# Reading a minibinder interface, mutant by mutant

The starting design is a 69-residue minibinder that lays two helices and their connecting loop against a bacterial glyoxalase/bleomycin resistance/dioxygenase family protein. All structures here are models, and every effect on binding is a prediction drawn from them.

Target: MKYMAVLIVVDDIQKSRYFYETILEQKLKMDFGENITFHGDFSIHLKEHFQGIIQGAVNQGRHNNCELYFEHDELENLHTVLQDEGIQFLHSIMEQPWRQKVMRFYDYDGNLIEVGESMDHVAYRLSQEGLEIPEISKTTYLSIPMVKEAIEKYS

Starting binder: KSFEEELRELREEFRRDPTELRERGLADYRKAKAEGKADPDFPRHVARVRRLQREFFDRKVEELKRKYQ

Predicted complex (target, then binder):
Amino acid sequence: MKYMAVLIVVDDIQKSRYFYETILEQKLKMDFGENITFHGDFSIHLKEHFQGIIQGAVNQGRHNNCELYFEHDELENLHTVLQDEGIQFLHSIMEQPWRQKVMRFYDYDGNLIEVGESMDHVAYRLSQEGLEIPEISKTTYLSIPMVKEAIEKYS
Amino acid sequence: KSFEEELRELREEFRRDPTELRERGLADYRKAKAEGKADPDFPRHVARVRRLQREFFDRKVEELKRKYQ
């Protein structure tokens, strides 16, 4: 059995396309009208059409029983954009014990989204805070060569 | 050196990293759990680092291929 993709049900296909393509910077793969596919792989599907496919009602809401995970370097900047768009947060930016920053919010249909800081950016940020490469490696669980590459990436 | 020799050296260099991550990660998690301090999201972080290690190795292999093209 091979995993292929997840499908997310949405009320307004073009509004949700704007959210995922423009706000979250996801790359469009194909637009079929009632279904839009993004690289990754995931798709958004129009609720009315999907209820016809399954011959059943879609139960939408903030159920917190599934999430999409994305990575982004500048979480503070994205957080501001999401607030200006009126996006509802489950929680604001918080820092994990391995020093990754994360936040959780809902799309327009109550689908849960997590955005985590990229681990390359975590390594870079810790180096700017004055931590040495061996300590960054220990704290993040990244190997020393990976930490070095990450720091070079942003230098 | 040849492509095959450098590829073998690269594979040896990065063969140990997933083992060390697994061993240390498990030890740290078990200790934290016994102390009631374990972050429940740590196993997902270990999975994330394993994916990043694979991606890092694949990038180094691609860089090596370009060097010999």
């Amino acid at each position: 059995m091979k995993y292929m993709a997840v499908l997310i049900v949405v009320d307004d296909i073009q509004k949700s396309r704007y959210f995922y393509e423009t706000i979250l910077e996801q790359k469009l793969k194909m637009d079929f009208g009632e279904n839009i596919t993004f690289h990754g792989d995931f798709s958004i599907h129009l609720k009315e059409h999907f209820q016809g496919i399954i011959q059943g009602a879609v139960n939408q809401g903030r159920h917190n029983n599934c999430e999409l995970y994305f990575e982004h370097d500048e979480l503070e900047n994205l957080h501001t954009v999401l607030q200006d768009e009126g996006i509802q947060f489950l929680h604001s930016i918080m820092e994990q014990p391995w020093r990754q920053k994360v936040m959780r919010f809902y799309d327009y249909d109550g689908n849960l989204i997590e955005v985590g800081e990229s681990m390359d950016h975590v390594a870079y940020r810790l180096s700017q805070e004055g931590l040495e490469i061996p300590e960054i490696s220990k704290t993040t669980y990244l190997s020393i060569p990976m930490v070095k590459e990450a720091i070079e990436k942003y230098s | 050196k040849s492509f095959e020799e450098e590829l073998r050296e690269l594979r040896e260099e990065f063969r140990r990293d997933p083992t060390e991550l697994r061993e240390r990660g498990l030890a740290d998690y078990r200790k934290a759990k016994a102390e009631g301090k374990a972050d429940p999201d740590f196993p997902r972080h270990v999975a994330r680092v394993r994916r990043l290690q694979r991606e890092f190795f694949d990038r180094k292999v691609e860089e090596l291929k370009r060097k010999y093209q």

Binder helix 2 makes most of the contacts. Its early turns meet target Trp98 and a charged patch, its middle lies against target Met119 and Leu142, and its later turns reach target Pro145, Met146 and Glu149. Helix 1 gathers around target Tyr141, while the loop touches target Pro97 and Trp98.

Each mutant is built on, and compared with, the best design so far, called the parent. Mutations are always in the binder.

## 1. H45S and V49A

What happens when H45S and V49A shrink two side chains in helix 2? The pair is predicted to be strongly deleterious. His45 packs against target Trp98 and Met119 and hydrogen-bonds to Trp98 and the Thr140 backbone; serine keeps only the Trp98 packing. Ala49 still touches target Tyr141 but no longer reaches Leu142. The smaller residues probably leave the center underfilled.

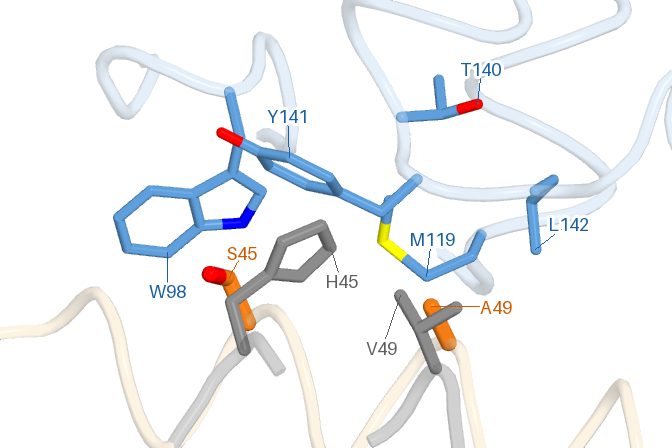
H45S and V49A beside target Trp98, Met119, Thr140, Tyr141 and Leu142, with old side chains gray, new ones orange and target residues blue. Each close-up shows one of several predicted models, with close polar atoms joined by dashes; some don't hold up in repeat predictions, and the text doesn't count them.

## 2. D41F, F42Y and R59E

How does helix 2 take D41F, F42Y and R59E? The calculation disfavors them. Phe41 gives up aspartate's hydrogen bond to target Gln96 and only grazes Trp98, while Glu59 loses arginine's salt bridge to target Glu149. Tyr42 adds packing against target Pro97, which apparently does not compensate.

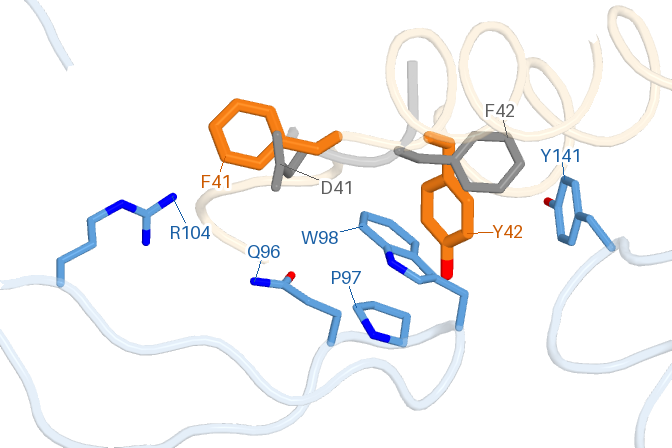
F42Y and D41F near target Gln96, Pro97, Trp98 and Tyr141.

## 3. F42S and R48L

What about F42S with R48L, also in helix 2? This mutant is strongly disfavored by the calculation. In the parent, Phe42 packs against target Trp98 and Tyr141, and Arg48 hydrogen-bonds to target Tyr69 and Gln100. Serine lacks the ring and leucine the donors. The mutant cannot be placed reliably on the target, so its own contacts are unknown.

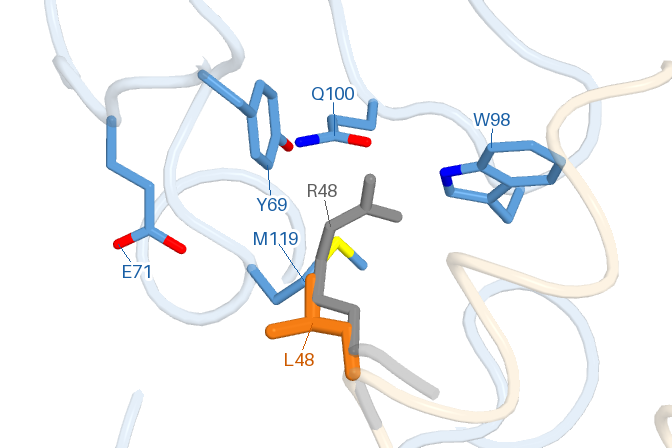
R48L with target Tyr69, Glu71, Trp98 and Gln100.

## 4. L21M, H45I and F56W

Do L21M, H45I and F56W, spread over both helices, improve the fit? They are predicted to be highly deleterious. Met21 still meets target Tyr141, and Trp56 keeps phenylalanine's partners while adding a hydrogen bond to target Glu149. Ile45 packs against target Trp98 and Met119 but loses both of histidine's hydrogen bonds. As with serine, that loss is the likely cost, though it is not isolated.

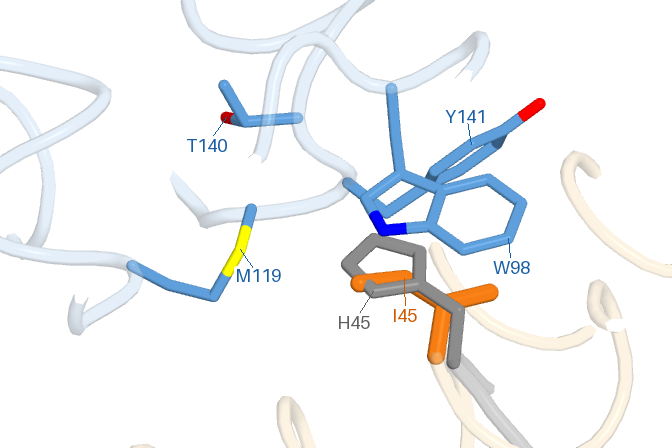
H45I among target Trp98, Met119, Thr140 and Tyr141.

## 5. H45E, V49W and R59Y

Where do H45E, V49W and R59Y take helix 2? The calculation disfavors them heavily. No trustworthy binding arrangement emerges, so any explanation rests on the parent. Glutamate replaces the ring beside target Trp98, tryptophan may crowd target Tyr141 and Leu142, and tyrosine cannot form a salt bridge with target Glu149.

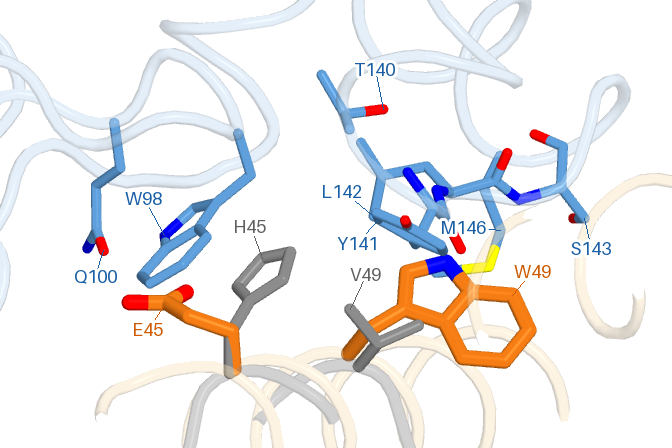
H45E and V49W, overlaid on the parent's pose, near target Trp98, Thr140, Tyr141 and Leu142.

## 6. F14M, L52W and F56L

Suppose F14M in helix 1 joins L52W and F56L in helix 2: what then? The predicted effect is deleterious. Trp52 extends beyond target Met119 to Asp120, Leu142 and Met146, but Leu56 loses target Pro145, which Met14 merely brushes. Binder Arg48 also loses its hydrogen bonds. The added bulk may disturb how the helix sits.

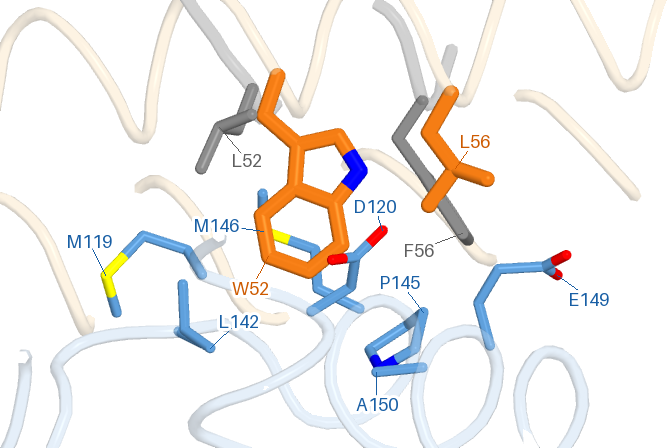
L52W and F56L with target Met119, Leu142, Pro145, Met146 and Glu149.

## 7. F14Y, R48E and K60V

How do F14Y in helix 1 and R48E and K60V in helix 2 fare? They are disfavored by the calculation. Position 14 makes no lasting target contact before or after. Glu48 trades arginine's hydrogen bonds for a negative charge near target Glu71, and Val60 drops lysine's salt bridge to target Glu149. Both changes plausibly suit this acidic surface poorly.

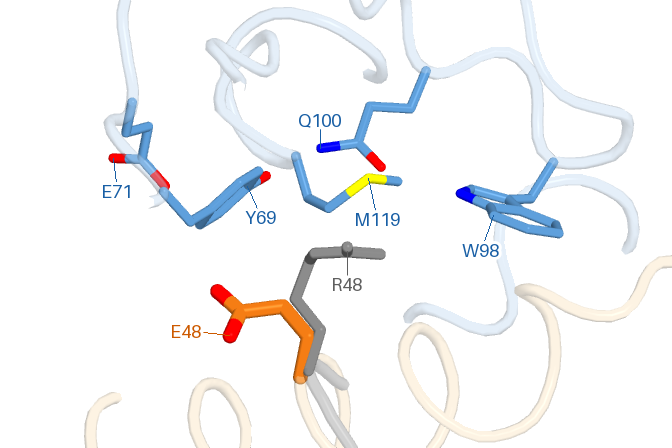
R48E near target Tyr69, Glu71 and Gln100.

## 8. R24Q, D39P and R44A

What follows from R24Q in helix 1, D39P in the loop and R44A in helix 2? Together they are predicted to be neutral, and the parent stays. Gln24 preserves the hydrogen bond to the target Lys138 backbone. Pro39 leaves the target, but binder Pro40 and Phe42 pick up target Pro97. Ala44 loses salt bridges to target Glu67 and Glu114, yet also removes a positive charge near target Arg104, so the effects may offset.

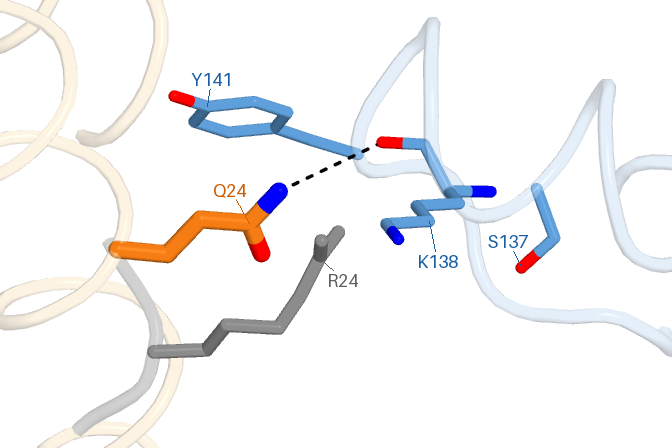
R24Q beside target Ser137, Lys138 and Tyr141.

## 9. F14A and R51K

Does anything come of F14A in helix 1 with R51K in helix 2? The pair is predicted to be beneficial, and this mutant becomes the parent. Neither residue at position 14 holds a steady target contact, and Lys51 gives up arginine's salt bridge to target Glu71. The contacts do not explain the gain.

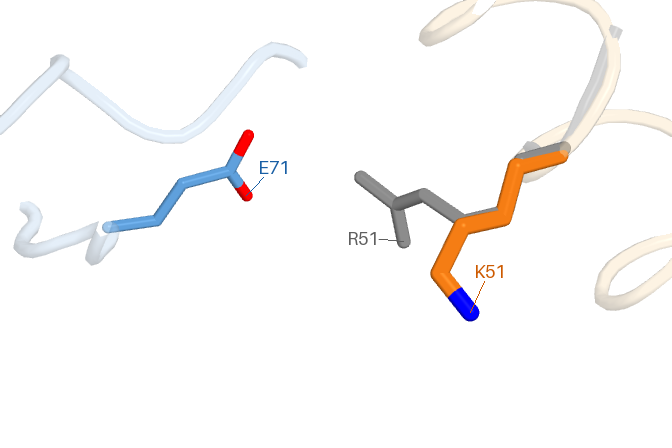
R51K and target Glu71.

## 10. D17E, R24L and D39A

On this new parent, what do D17E and R24L in helix 1 and D39A in the loop do? The calculation disfavors them. The longer Glu17 packs against target Ser143 and Ile144 and hydrogen-bonds to the latter's backbone. However, Leu24 cannot make the hydrogen bond to target Lys138, and Ala39 loses target Pro97 and Trp98. Binder Asp41 also lets go of target Gln96. The losses seem to outweigh the new contact.

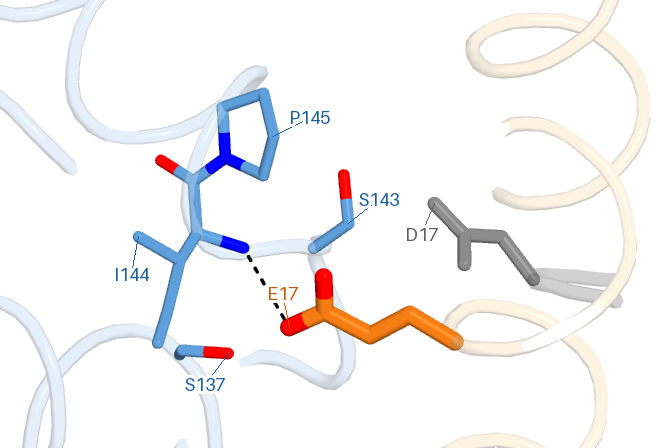
D17E near target Ser143, Ile144 and Pro145, with the parent overlaid on the mutant's pose.

## 11. R24H and V49I

What of R24H and V49I, one in each helix? The predicted result is strongly deleterious. Ile49 keeps valine's partners, target Tyr141 and Leu142, although its extra carbon could strain the fit. His24 loses the bond to the target Lys138 backbone and scarcely reaches Tyr141, and binder Asp28 stops packing there too. A loosened helix 1 is one reasonable reading.

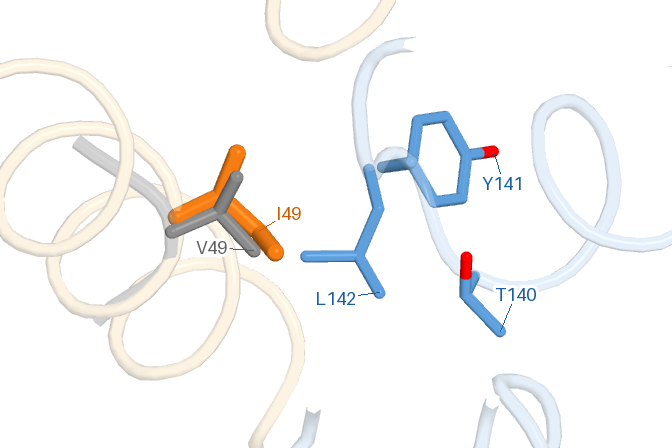
V49I beside target Thr140, Tyr141 and Leu142.

## 12. R24K and F56S

How does R24K in helix 1 combine with F56S in helix 2? The calculation is firmly against this mutant. Lys24 keeps the charge and the packing on target Tyr141, but not the backbone bond to Lys138. Ser56 hydrogen-bonds to target Glu149 while surrendering the ring's packing on Pro145, Met146 and Glu149. One polar contact is probably a poor exchange for that coverage.

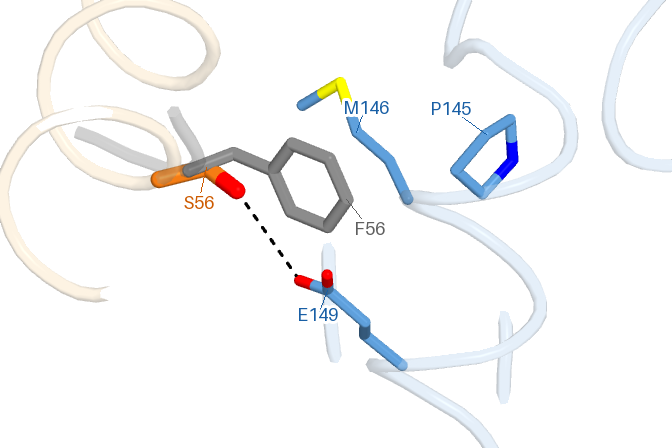
F56S with target Pro145, Met146 and Glu149.

## 13. D28A, D39N and D41E

What if D28A, D39N and D41E replace three aspartates in and around the loop? They are predicted to be strongly deleterious. Glu41 keeps aspartate's contacts and adds a salt bridge to target Arg104, while Asn39 retains target Trp98 but not Pro97. Ala28 loses both the hydrogen bond and the packing with target Tyr141, making it the leading suspect.

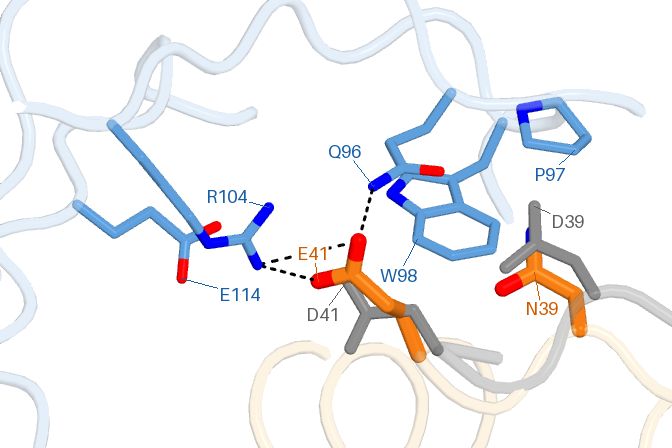
D41E and D39N near target Gln96, Pro97, Trp98, Arg104 and Glu114.

## 14. R44D and E63D

How do R44D and E63D, at opposite ends of helix 2, turn out? Both together are strongly disfavored by the calculation. The modeling settles on no dependable complex. Asp63 keeps the existing negative charge, but Asp44 would put an acid where arginine pairs with target Glu67 and Glu114. Since alanine was tolerated here in mutant 8, repulsion is a likelier cause than the missing salt bridges alone.

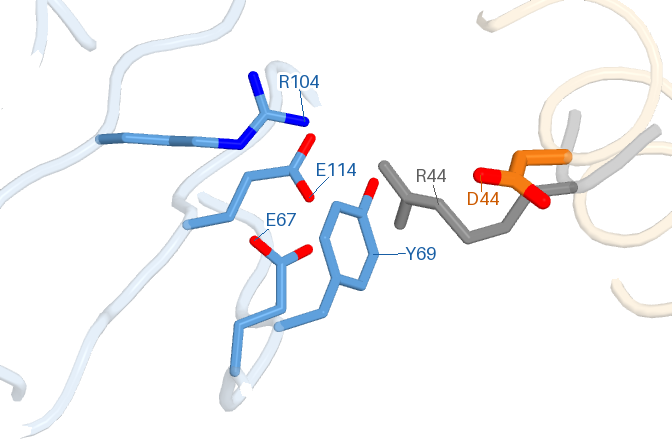
R44D, overlaid on the parent's pose, near target Glu67, Arg104 and Glu114.

## 15. L21Y, F42Y and L52M

Can the two helices accommodate L21Y, F42Y and L52M? The set is predicted to be highly deleterious. Tyr21 still packs against target Tyr141, Tyr42 keeps Trp98 and Tyr141, and Met52 adds target Leu142 and Met146 to Met119. Only binder Asp28's packing on Tyr141 disappears. Crowding is possible, but the contacts do not account for so large a drop.

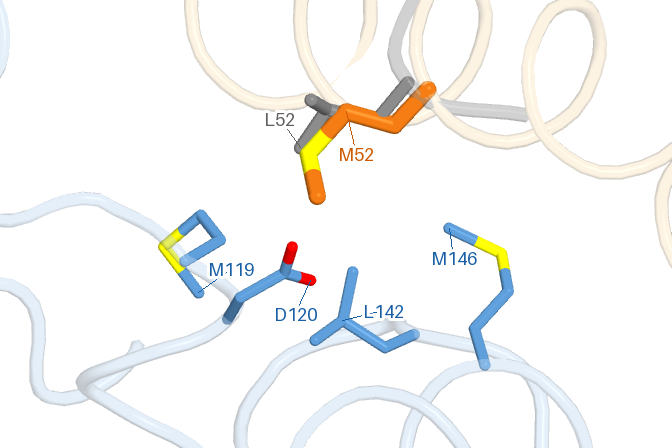
L52M among target Met119, Leu142 and Met146.

## 16. L26Q, Q53M and F56Y

What results from L26Q in helix 1 with Q53M and F56Y in helix 2? The calculation favors this mutant, which becomes the parent. Position 26 stays clear of the target. Met53 offers target Met146 a less polar partner than glutamine, and Tyr56 preserves the ring against target Pro145, Met146 and Glu149. Elsewhere, binder Asp41 pairs with target Arg104, and binder Arg48 exchanges its polar partners for target Glu114. Better hydrophobic matching may help, but no single mutation can be credited.

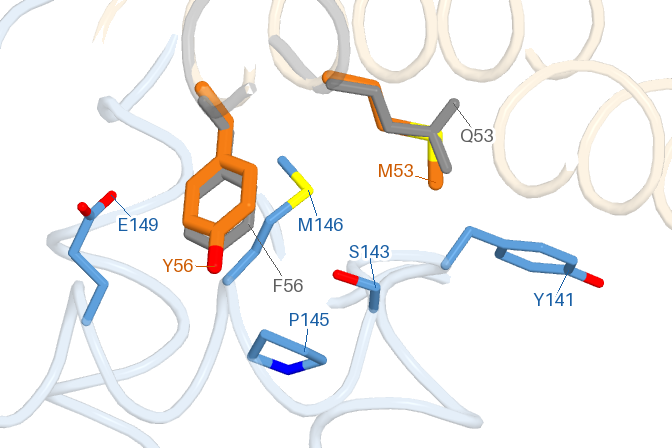
F56Y and Q53M beside target Pro145, Met146 and Glu149.

## 17. D39S and V49T

What do D39S in the loop and V49T in helix 2 change? They are predicted to be neutral, so the parent is kept. Ser39 touches target Pro97 but releases Trp98. Thr49, branched like valine and similar in size, still packs against target Leu142, suggesting that shape matters more here than a wholly nonpolar surface.

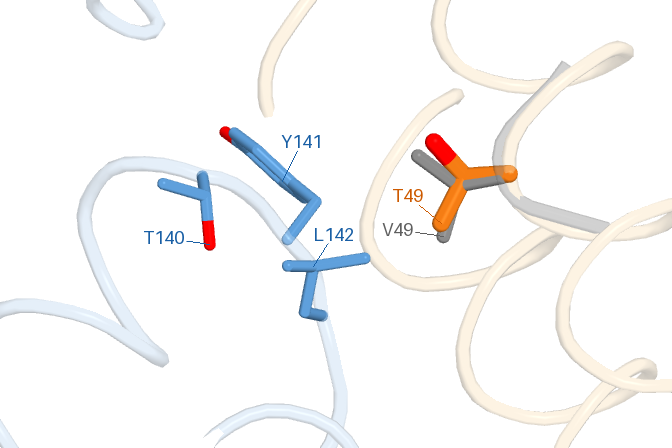
V49T with target Thr140, Tyr141 and Leu142.

## What this target wants from a binder

The best design overall is mutant 16, carrying F14A, L26Q, R51K, Q53M and F56Y. The calculation favors it by a wide margin over the start and models its interface with confidence.

Final binder: KSFEEELRELREEARRDPTELRERGQADYRKAKAEGKADPDFPRHVARVRKLMREYFDRKVEELKRKYQ

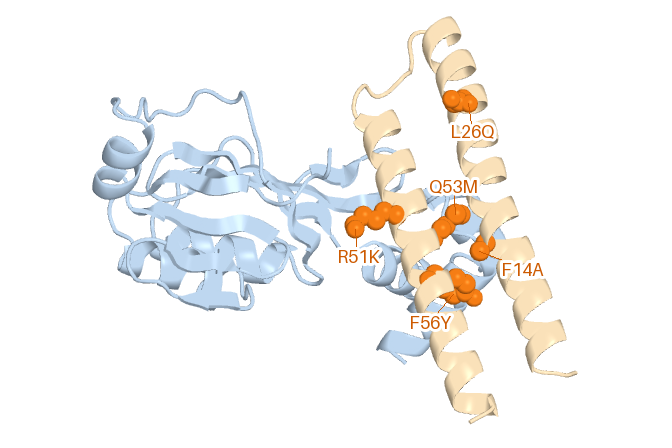
The final complex, with the target pale blue, the binder pale orange and side chains that differ from the start as orange spheres.

Because mutations always came in groups, each positional preference is an inference.

Around target Trp98 and Tyr141, the predictions favor Phe42 and a His45 that both packs and hydrogen-bonds. They favor a small branched residue at 49, valine or threonine, and leucine at 52 against target Met119. In helix 1 they favor Leu21, Asp28 bonded to target Tyr141, and arginine or glutamine at 24 to reach the target Lys138 backbone.

Farther along helix 2, the predictions favor Met53 with Tyr56 over target Pro145 and Met146, and positive charges at 59 and 60 beside target Glu149. At the polar patch, they favor Asp41 near target Gln96 and Arg104, and Arg48 near target Tyr69 and Glu114. Loop position 39 appears more forgiving.

The predictions argue against acids at 44 or 48, replacing His45, enlarging 49 or 52, and removing the ring at 42 or 56. Extra contacts alone are a poor guide, since several disfavored mutants gain them.